Replacements in a minibinder against the Corallococcus head protein

The target is the head protein from Corallococcus.

Target sequence: MIKPFDLMDVLGRILLDDAPKTPGSEEAIRTAAAALQFIDATGQVADFEDYVRNLEAYAPPLAIARFDTRQDADAWLMAQKRPPLFASILVADEYFSVFFNPTSGWKGLGRQPRLEFYLQEMADQRLTPSGLSFATKTEAEAWMNQQPTPPQQVVIDIAGAPYLAAYHHRIDYRVLYPLPAPTPPSQET

Starting binder sequence: MDLKKMNFNQLFQVFHLAIARLMALGAITPDEILEASFRVADGDKEGMIKVIEELIEEVKRKE

Predicted structure:
Amino acid sequence: MIKPFDLMDVLGRILLDDAPKTPGSEEAIRTAAAALQFIDATGQVADFEDYVRNLEAYAPPLAIARFDTRQDADAWLMAQKRPPLFASILVADEYFSVFFNPTSGWKGLGRQPRLEFYLQEMADQRLTPSGLSFATKTEAEAWMNQQPTPPQQVVIDIAGAPYLAAYHHRIDYRVLYPLPAPTPPSQET
Amino acid sequence: MDLKKMNFNQLFQVFHLAIARLMALGAITPDEILEASFRVADGDKEGMIKVIEELIEEVKRKE
């Protein structure tokens, strides 16, 4: 994972390169650097690093909102003056992307891959489990609920079967997803 | 950039950046965004990569 200082160094190398830049690139690079400085100045480095770690993970996205129905999600979106562009939300336990065109003012929700595709991708990595093991789903749920700051994503064992324990920290939503069997190598594409 | 080496989250980041470029260029409509999203949601990783490659080619054509 790239650390904030390493990212600042990359932006600096691009800005200070003598090669001609597209118009507006210098301002964009300086603005991106200011955003990183803001994250550091407001004490958000750890949260930012967790966010980037999730982008690199083989696990489902971290949702910022959860709705039981598409109607409720649409109402929420229409109420957003500046919707969080490209954020992930859950609608009836399916992932959606938030779209916003700031020029036209258009707002929309587009589907993301189904949860089962994310879980299959994670299972196919054949990751080493965390070593956490529970006899029942109820015991695993109790463990998750007792954690004031659970890991965002951890593979656990419940009665010999692998599960993903996921924590959507922005909405304090804790969930256990059963992991599928890894795809056999002969089915690779 | 090697899309085949990316996970779903990384692929979605590229997908969203391509959409952002096309919106900035005025070269994509709401219906086209939602259709691209539907195609991405429908598929395995190979299908998602195909959608992304099509969007990237459209960006290059409109620049």

Every binding verdict here rests on predicted structures, so structures and outcomes alike are computed rather than measured.

How would you classify the binder mutant Q10R+D44G: affinity-enhancing, affinity-reducing or neutral?

Result: Affinity-enhancing, by prediction, and it becomes the current lead. In the binder's first helix, Q10 only grazes target L55 and E56, whereas arginine rests against the leucine and forms a salt bridge with the glutamate. Binder G44, in a loop, hardly meets the target, but nearby D42 gains a salt bridge to target R111. Either replacement could be responsible.

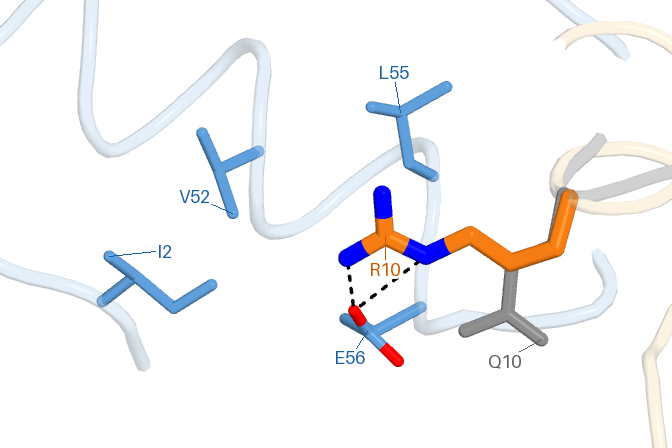
Q10R beside target L55 and E56, with the old side chain gray, the new one orange and target residues blue. These views use one predicted model apiece and draw its polar contacts as dashes; the discussion ignores those that don't recur across predictions.

Does K45H impair binding to the target?

Result: Yes, predicted binding is impaired, so the lysine stays. From the binder's third helix, K45 pairs with target E121. Histidine leans on target F117 instead, and binder D42 loses its bridge to target R111. A shorter, mostly uncharged side chain is probably a poor substitute opposite a glutamate.

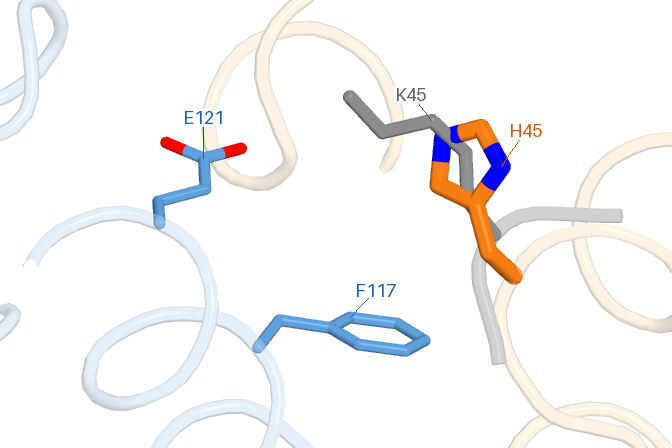
K45H with target F117 and E121.

Weaker or stronger: the binder with F8Y+R10Q?

Result: Neither, as modelled, and the current lead stands. Tyrosine at binder position 8, in the first helix, keeps phenylalanine's contacts with target P113, F117, Y118 and E121. Restoring glutamine gives up the salt bridge to target E56, which suggests that this bridge is dispensable, unless the tyrosine compensates.

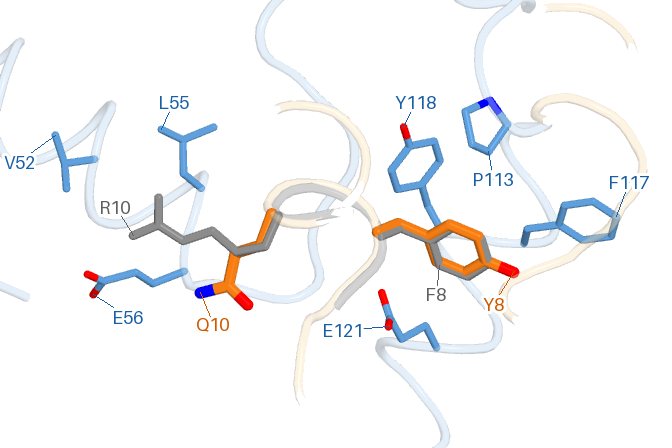
F8Y+R10Q among target L55, E56, P113, F117, Y118 and E121.

Suppose our budget covers only mutants that improve binding. Does N7Q+D42E qualify?

Result: It doesn't; computed binding is flat. Binder loop residue 7 leaves target L55 and Y58 to hydrogen-bond with target E121. In the binder's second helix, E42 keeps aspartate's charge but loses its bridges to target R111 and R114. Gains and losses may cancel, and neither replacement is kept.

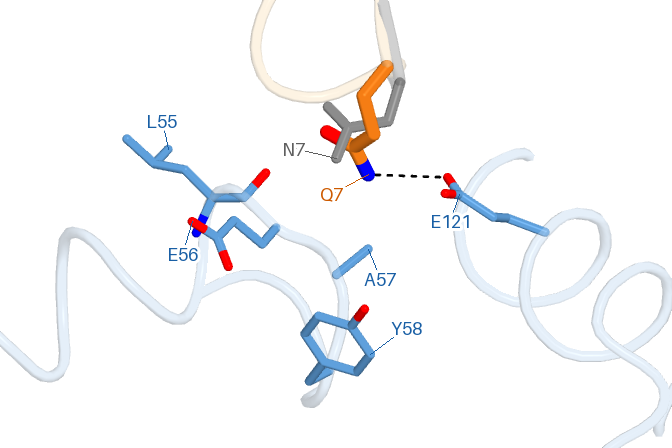
N7Q with target L55, Y58 and E121.

How do you judge F38D: does binding drop?

Result: No, it is predicted to climb, and this mutant becomes the current lead. F38, in the binder's second helix, has no lasting partner on the target, while aspartate forms a salt bridge with target R111. This replacement comes alone, so it earns the credit, most likely for turning an idle hydrophobic group into a complementary charge.

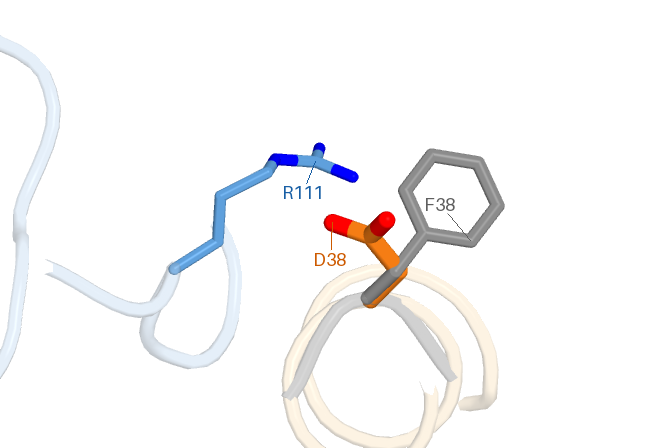
F38D beside target R111.

What does F15M do to affinity for the target?

Result: It leaves predicted affinity about unchanged and is not adopted. F15, in the binder's first helix, merely brushes target F99, and methionine finds no consistent contact. A few neighboring contacts shift, but the position appears peripheral.

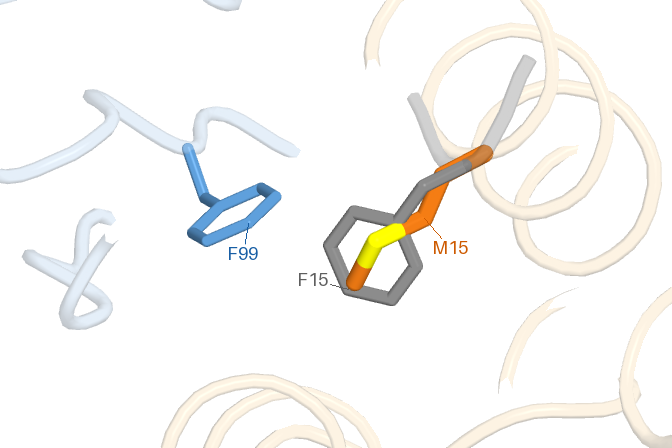
F15M near target F99.

Is D38T+K45A+M48G affinity-enhancing, affinity-reducing or neutral?

Result: Affinity-reducing in the prediction, so the current lead remains. Binder positions 38 and 45 give up their salt bridges to target R111 and E121, and glycine in the third helix removes the side chain that lies against target P113. The loss agrees with the single replacements at 38 and 45, though we cannot divide the blame.

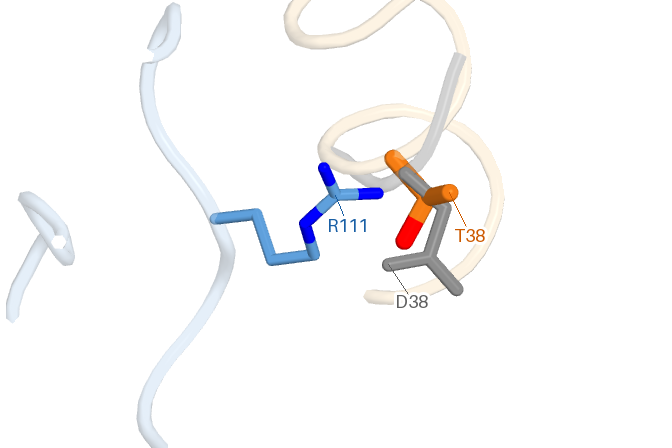
D38T beside target R111.

Does I33V impair binding?

Result: No; modelled binding is left intact, and the current lead keeps isoleucine. Both side chains reach from the binder's second helix to target F99 and W106. Valine is one carbon smaller but still branched and hydrophobic, which seems enough for this aromatic patch.

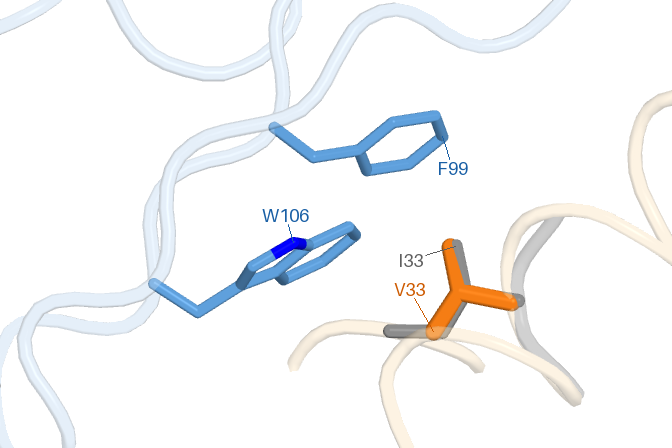
I33V with target F99 and W106.

Would you expect the binder with F12E+D38P+D42A to be weaker or stronger?

Result: Far weaker, by prediction, and it is set aside. In the binder's first helix, residue 12 exchanges contacts with target S97, Q112 and P113 for a salt bridge to target R114. Binder positions 38 and 42 both lose their arginine partners, and binder N7 lets go of target E56, A57 and Y58. Proline may also strain the second helix, so several causes are plausible.

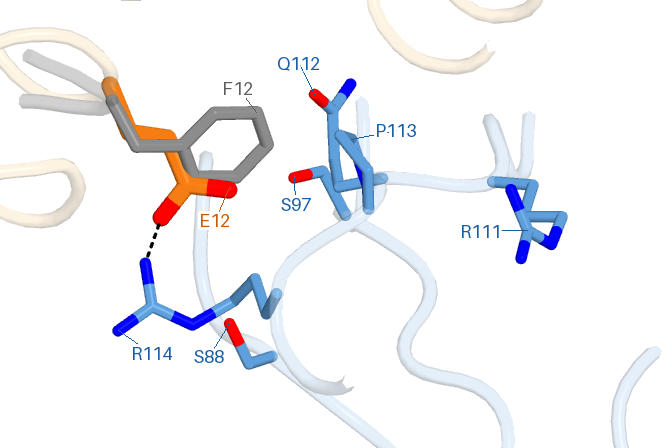
F12E among target S97, Q112, P113 and R114.

If only better binding earns a place, does H16W+M48V qualify?

Result: It doesn't; predicted binding stays level. H16, in the binder's first helix, touches target F86 and F99 and hydrogen-bonds to target S97. Tryptophan keeps those aromatic neighbors but bonds to the target backbone at L85 and V98. Binder V48 no longer reaches target P113. Both replacements may be tolerated, or one may offset the other.

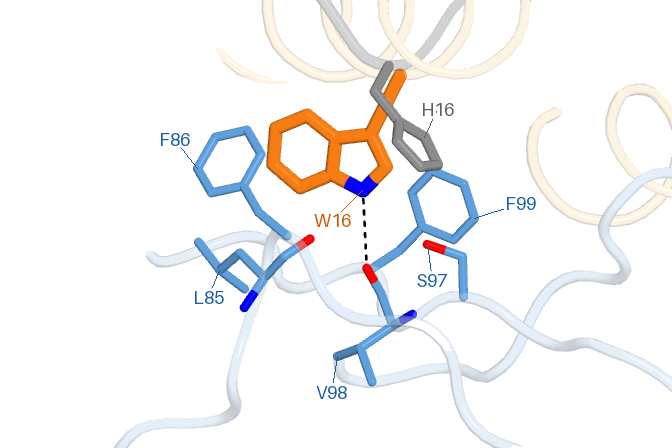
H16W with target L85, F86, S97, V98 and F99.

What is your verdict on P30V+A41F: does binding drop?

Result: Yes, computed binding drops, and neither replacement is kept. Both sit in the binder's second helix. V30 still meets target W106, and F41 adds contact with target R114, but binder L34 loses target W106 and binder D42 loses its bridge to target R111. The large ring may crowd its neighbors, although the valine could contribute too.

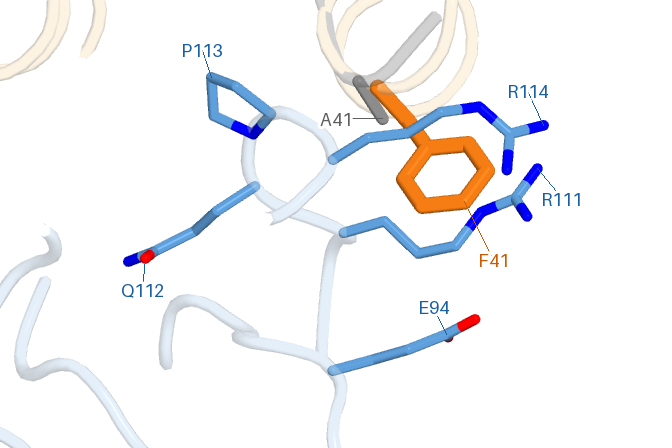
A41F among target R111, Q112, P113 and R114.

Can you tell what P30L+I33K does to affinity?

Result: It lowers predicted affinity sharply, so the current lead holds. Binder L30 maintains contact with target W106, but K33 only skims target F99 and W106, and binder I19 also parts from that phenylalanine. Since valine is tolerated at 33, the likeliest trouble is a charge in a hydrophobic patch, though lysine is not tested alone.

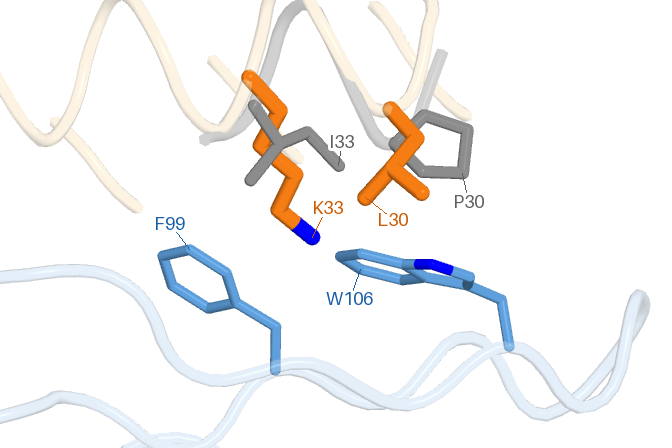
P30L+I33K with target F99 and W106.

Where does N7I+S37M belong: enhancing, reducing or neutral?

Result: Affinity-reducing, as computed, and it goes no further. Binder N7 hydrogen-bonds to the target backbone at E56 and A57; isoleucine lies in the same place, but its side chain cannot make those bonds. In the binder's second helix, methionine at 37 reaches beyond target G110 to F99 and R111. Lost hydrogen bonds, added bulk or both could explain the decline.

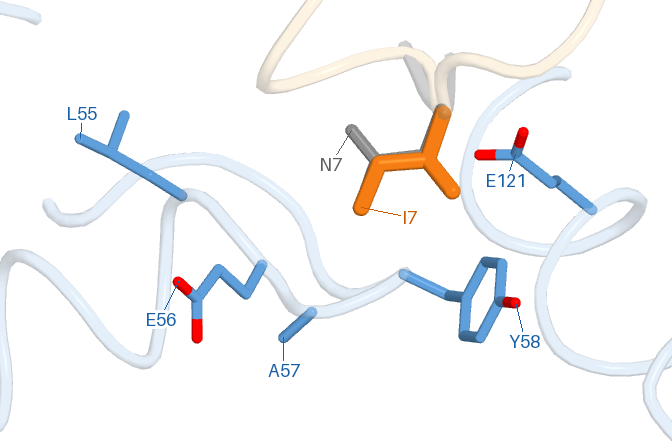
N7I beside target E56, A57 and Y58.

Is binding impaired by M6R+D38T+D42L?

Result: Yes, predicted binding is severely impaired, and the current lead stays. Binder loop residue 6 has little contact to lose, but positions 38 and 42 forfeit their salt bridges at target R111 and R114. Binder N7 again separates from target E56, A57 and Y58. Removing both aspartates is a feature shared with F12E+D38P+D42A, which makes it a reasonable suspect.

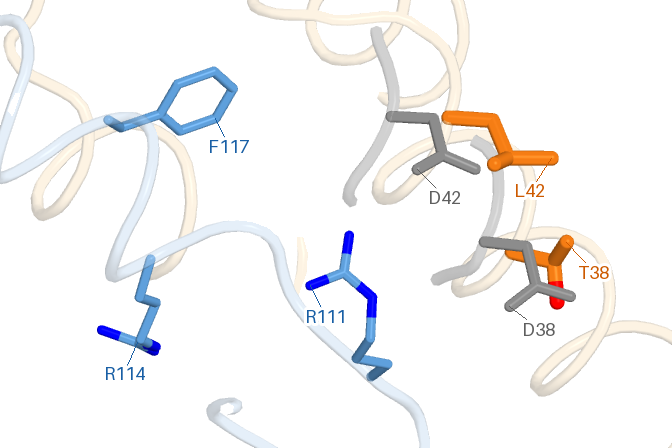
D38T+D42L with target R111, R114 and F117.

Stronger or weaker with F8T+F12H+D38Y?

Result: Neither, in the prediction, and none is carried forward. Binder T8 loses target F117 but adds a hydrogen bond to target E121, while H12 retains target Q112 and P113. Binder Y38 lies against target R111, which loses its bridges to both 38 and 42. The new contacts may compensate, so charge pairing with that arginine is apparently not essential.

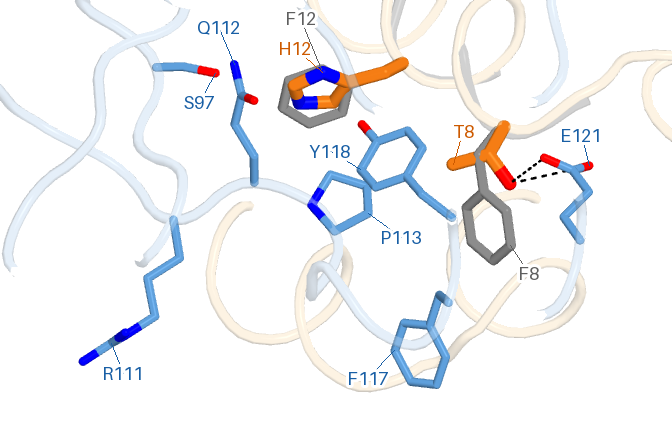
F8T+F12H among target Q112, P113, F117, Y118 and E121.

On a budget reserved for improved binding, does L34I make the cut?

Result: It doesn't; expected binding is flat. Leucine and isoleucine both rest on target W106 from the binder's second helix. They match in size and are similarly hydrophobic, and this contact seems indifferent to where the side chain branches.

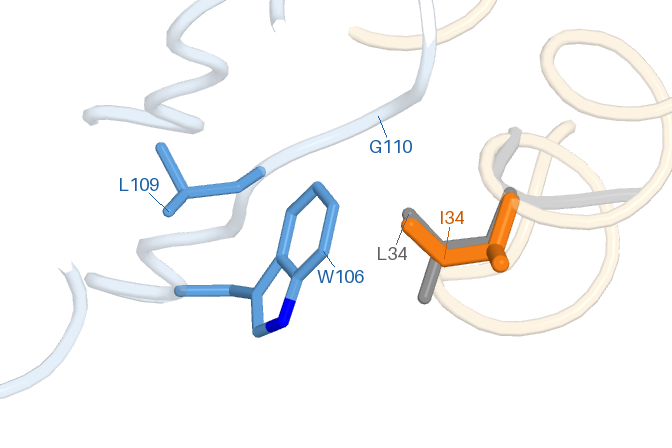
L34I with target W106, L109 and G110.

How do you judge S37E: does binding fall?

Result: Yes, it falls in the model, so serine stays. Binder S37 sits against target G110, and glutamate keeps that contact while adding target F99. The contacts alone do not explain the loss; perhaps it is costly to place a larger, charged group here without a salt bridge.

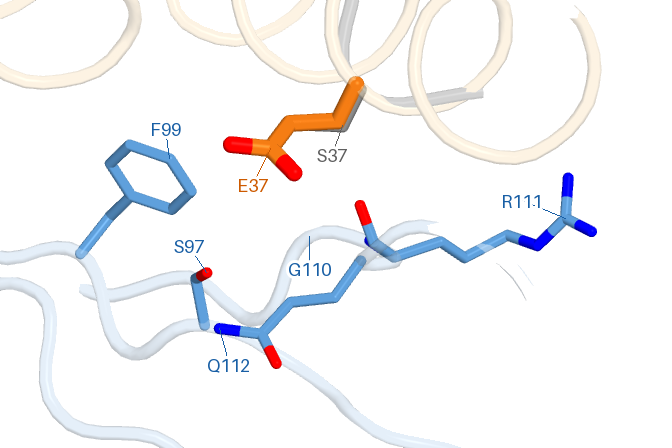
S37E near target F99, G110 and R111.

What does F12N+L34F+M48F do to affinity?

Result: It raises predicted affinity, and the mutant becomes the current lead. Binder residue 12 trades its contacts with target S97, Q112 and P113 for a hydrogen bond to target Y118. Binder F34 and F48 keep their predecessors' target partners, W106 and P113, whose rings may suit an aromatic face. Binder Q13, H16 and S37 also gain contacts. No single replacement can claim the improvement.

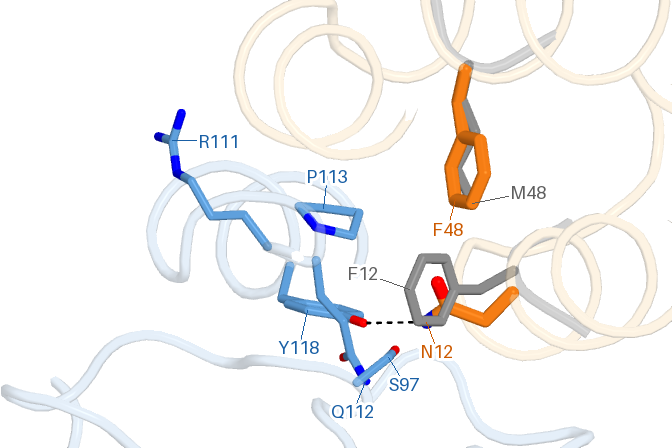
F12N+M48F with target S97, Q112, P113 and Y118.

That mutant is the best design overall. It carries Q10R+F12N+L34F+F38D+D44G+M48F, is predicted to bind far better than the starting design, and has a confidently modelled interface.

Final binder sequence: MDLKKMNFNRLNQVFHLAIARLMALGAITPDEIFEASDRVADGGKEGFIKVIEELIEEVKRKE

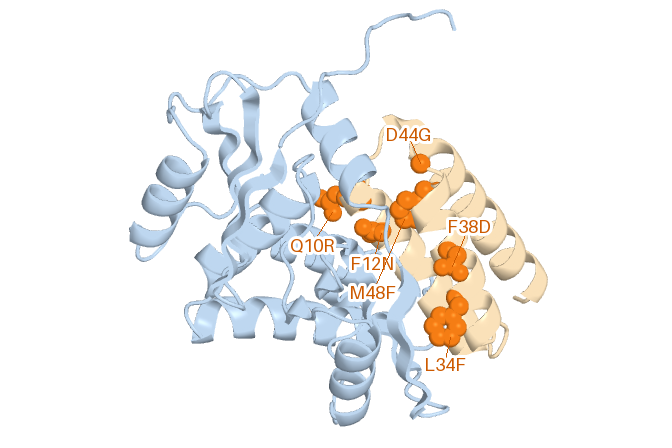
The whole final complex, with the target pale blue, the binder pale orange and side chains that differ from the start as orange spheres.

So what does this target want from a binder? The predictions favor complementary charges: aspartates at binder positions 38 and 42 facing the target's R111 and R114 pair, and lysine at 45 facing target E121. Single replacements support D38 and K45 directly, while the case for binder R10 opposite target E56 is less certain.

They also favor hydrophobic side chains at binder positions 33 and 34 over the target's F99 and W106 patch, with some freedom of shape. The best design sets binder F8, F34 and F48 against target rings, although position 8 accepts tyrosine or threonine alongside other replacements. Polar side chains complete the interface: binder N7 and N9 hydrogen-bond to the target backbone, N12 to target Y118, and H16 to target S97.

The predictions argue against histidine at binder position 45 and glutamate at 37. On the less direct evidence of combined replacements, they also disfavor removing both aspartates, putting lysine at 33, adding bulk at 37 or 41, and making position 7 hydrophobic.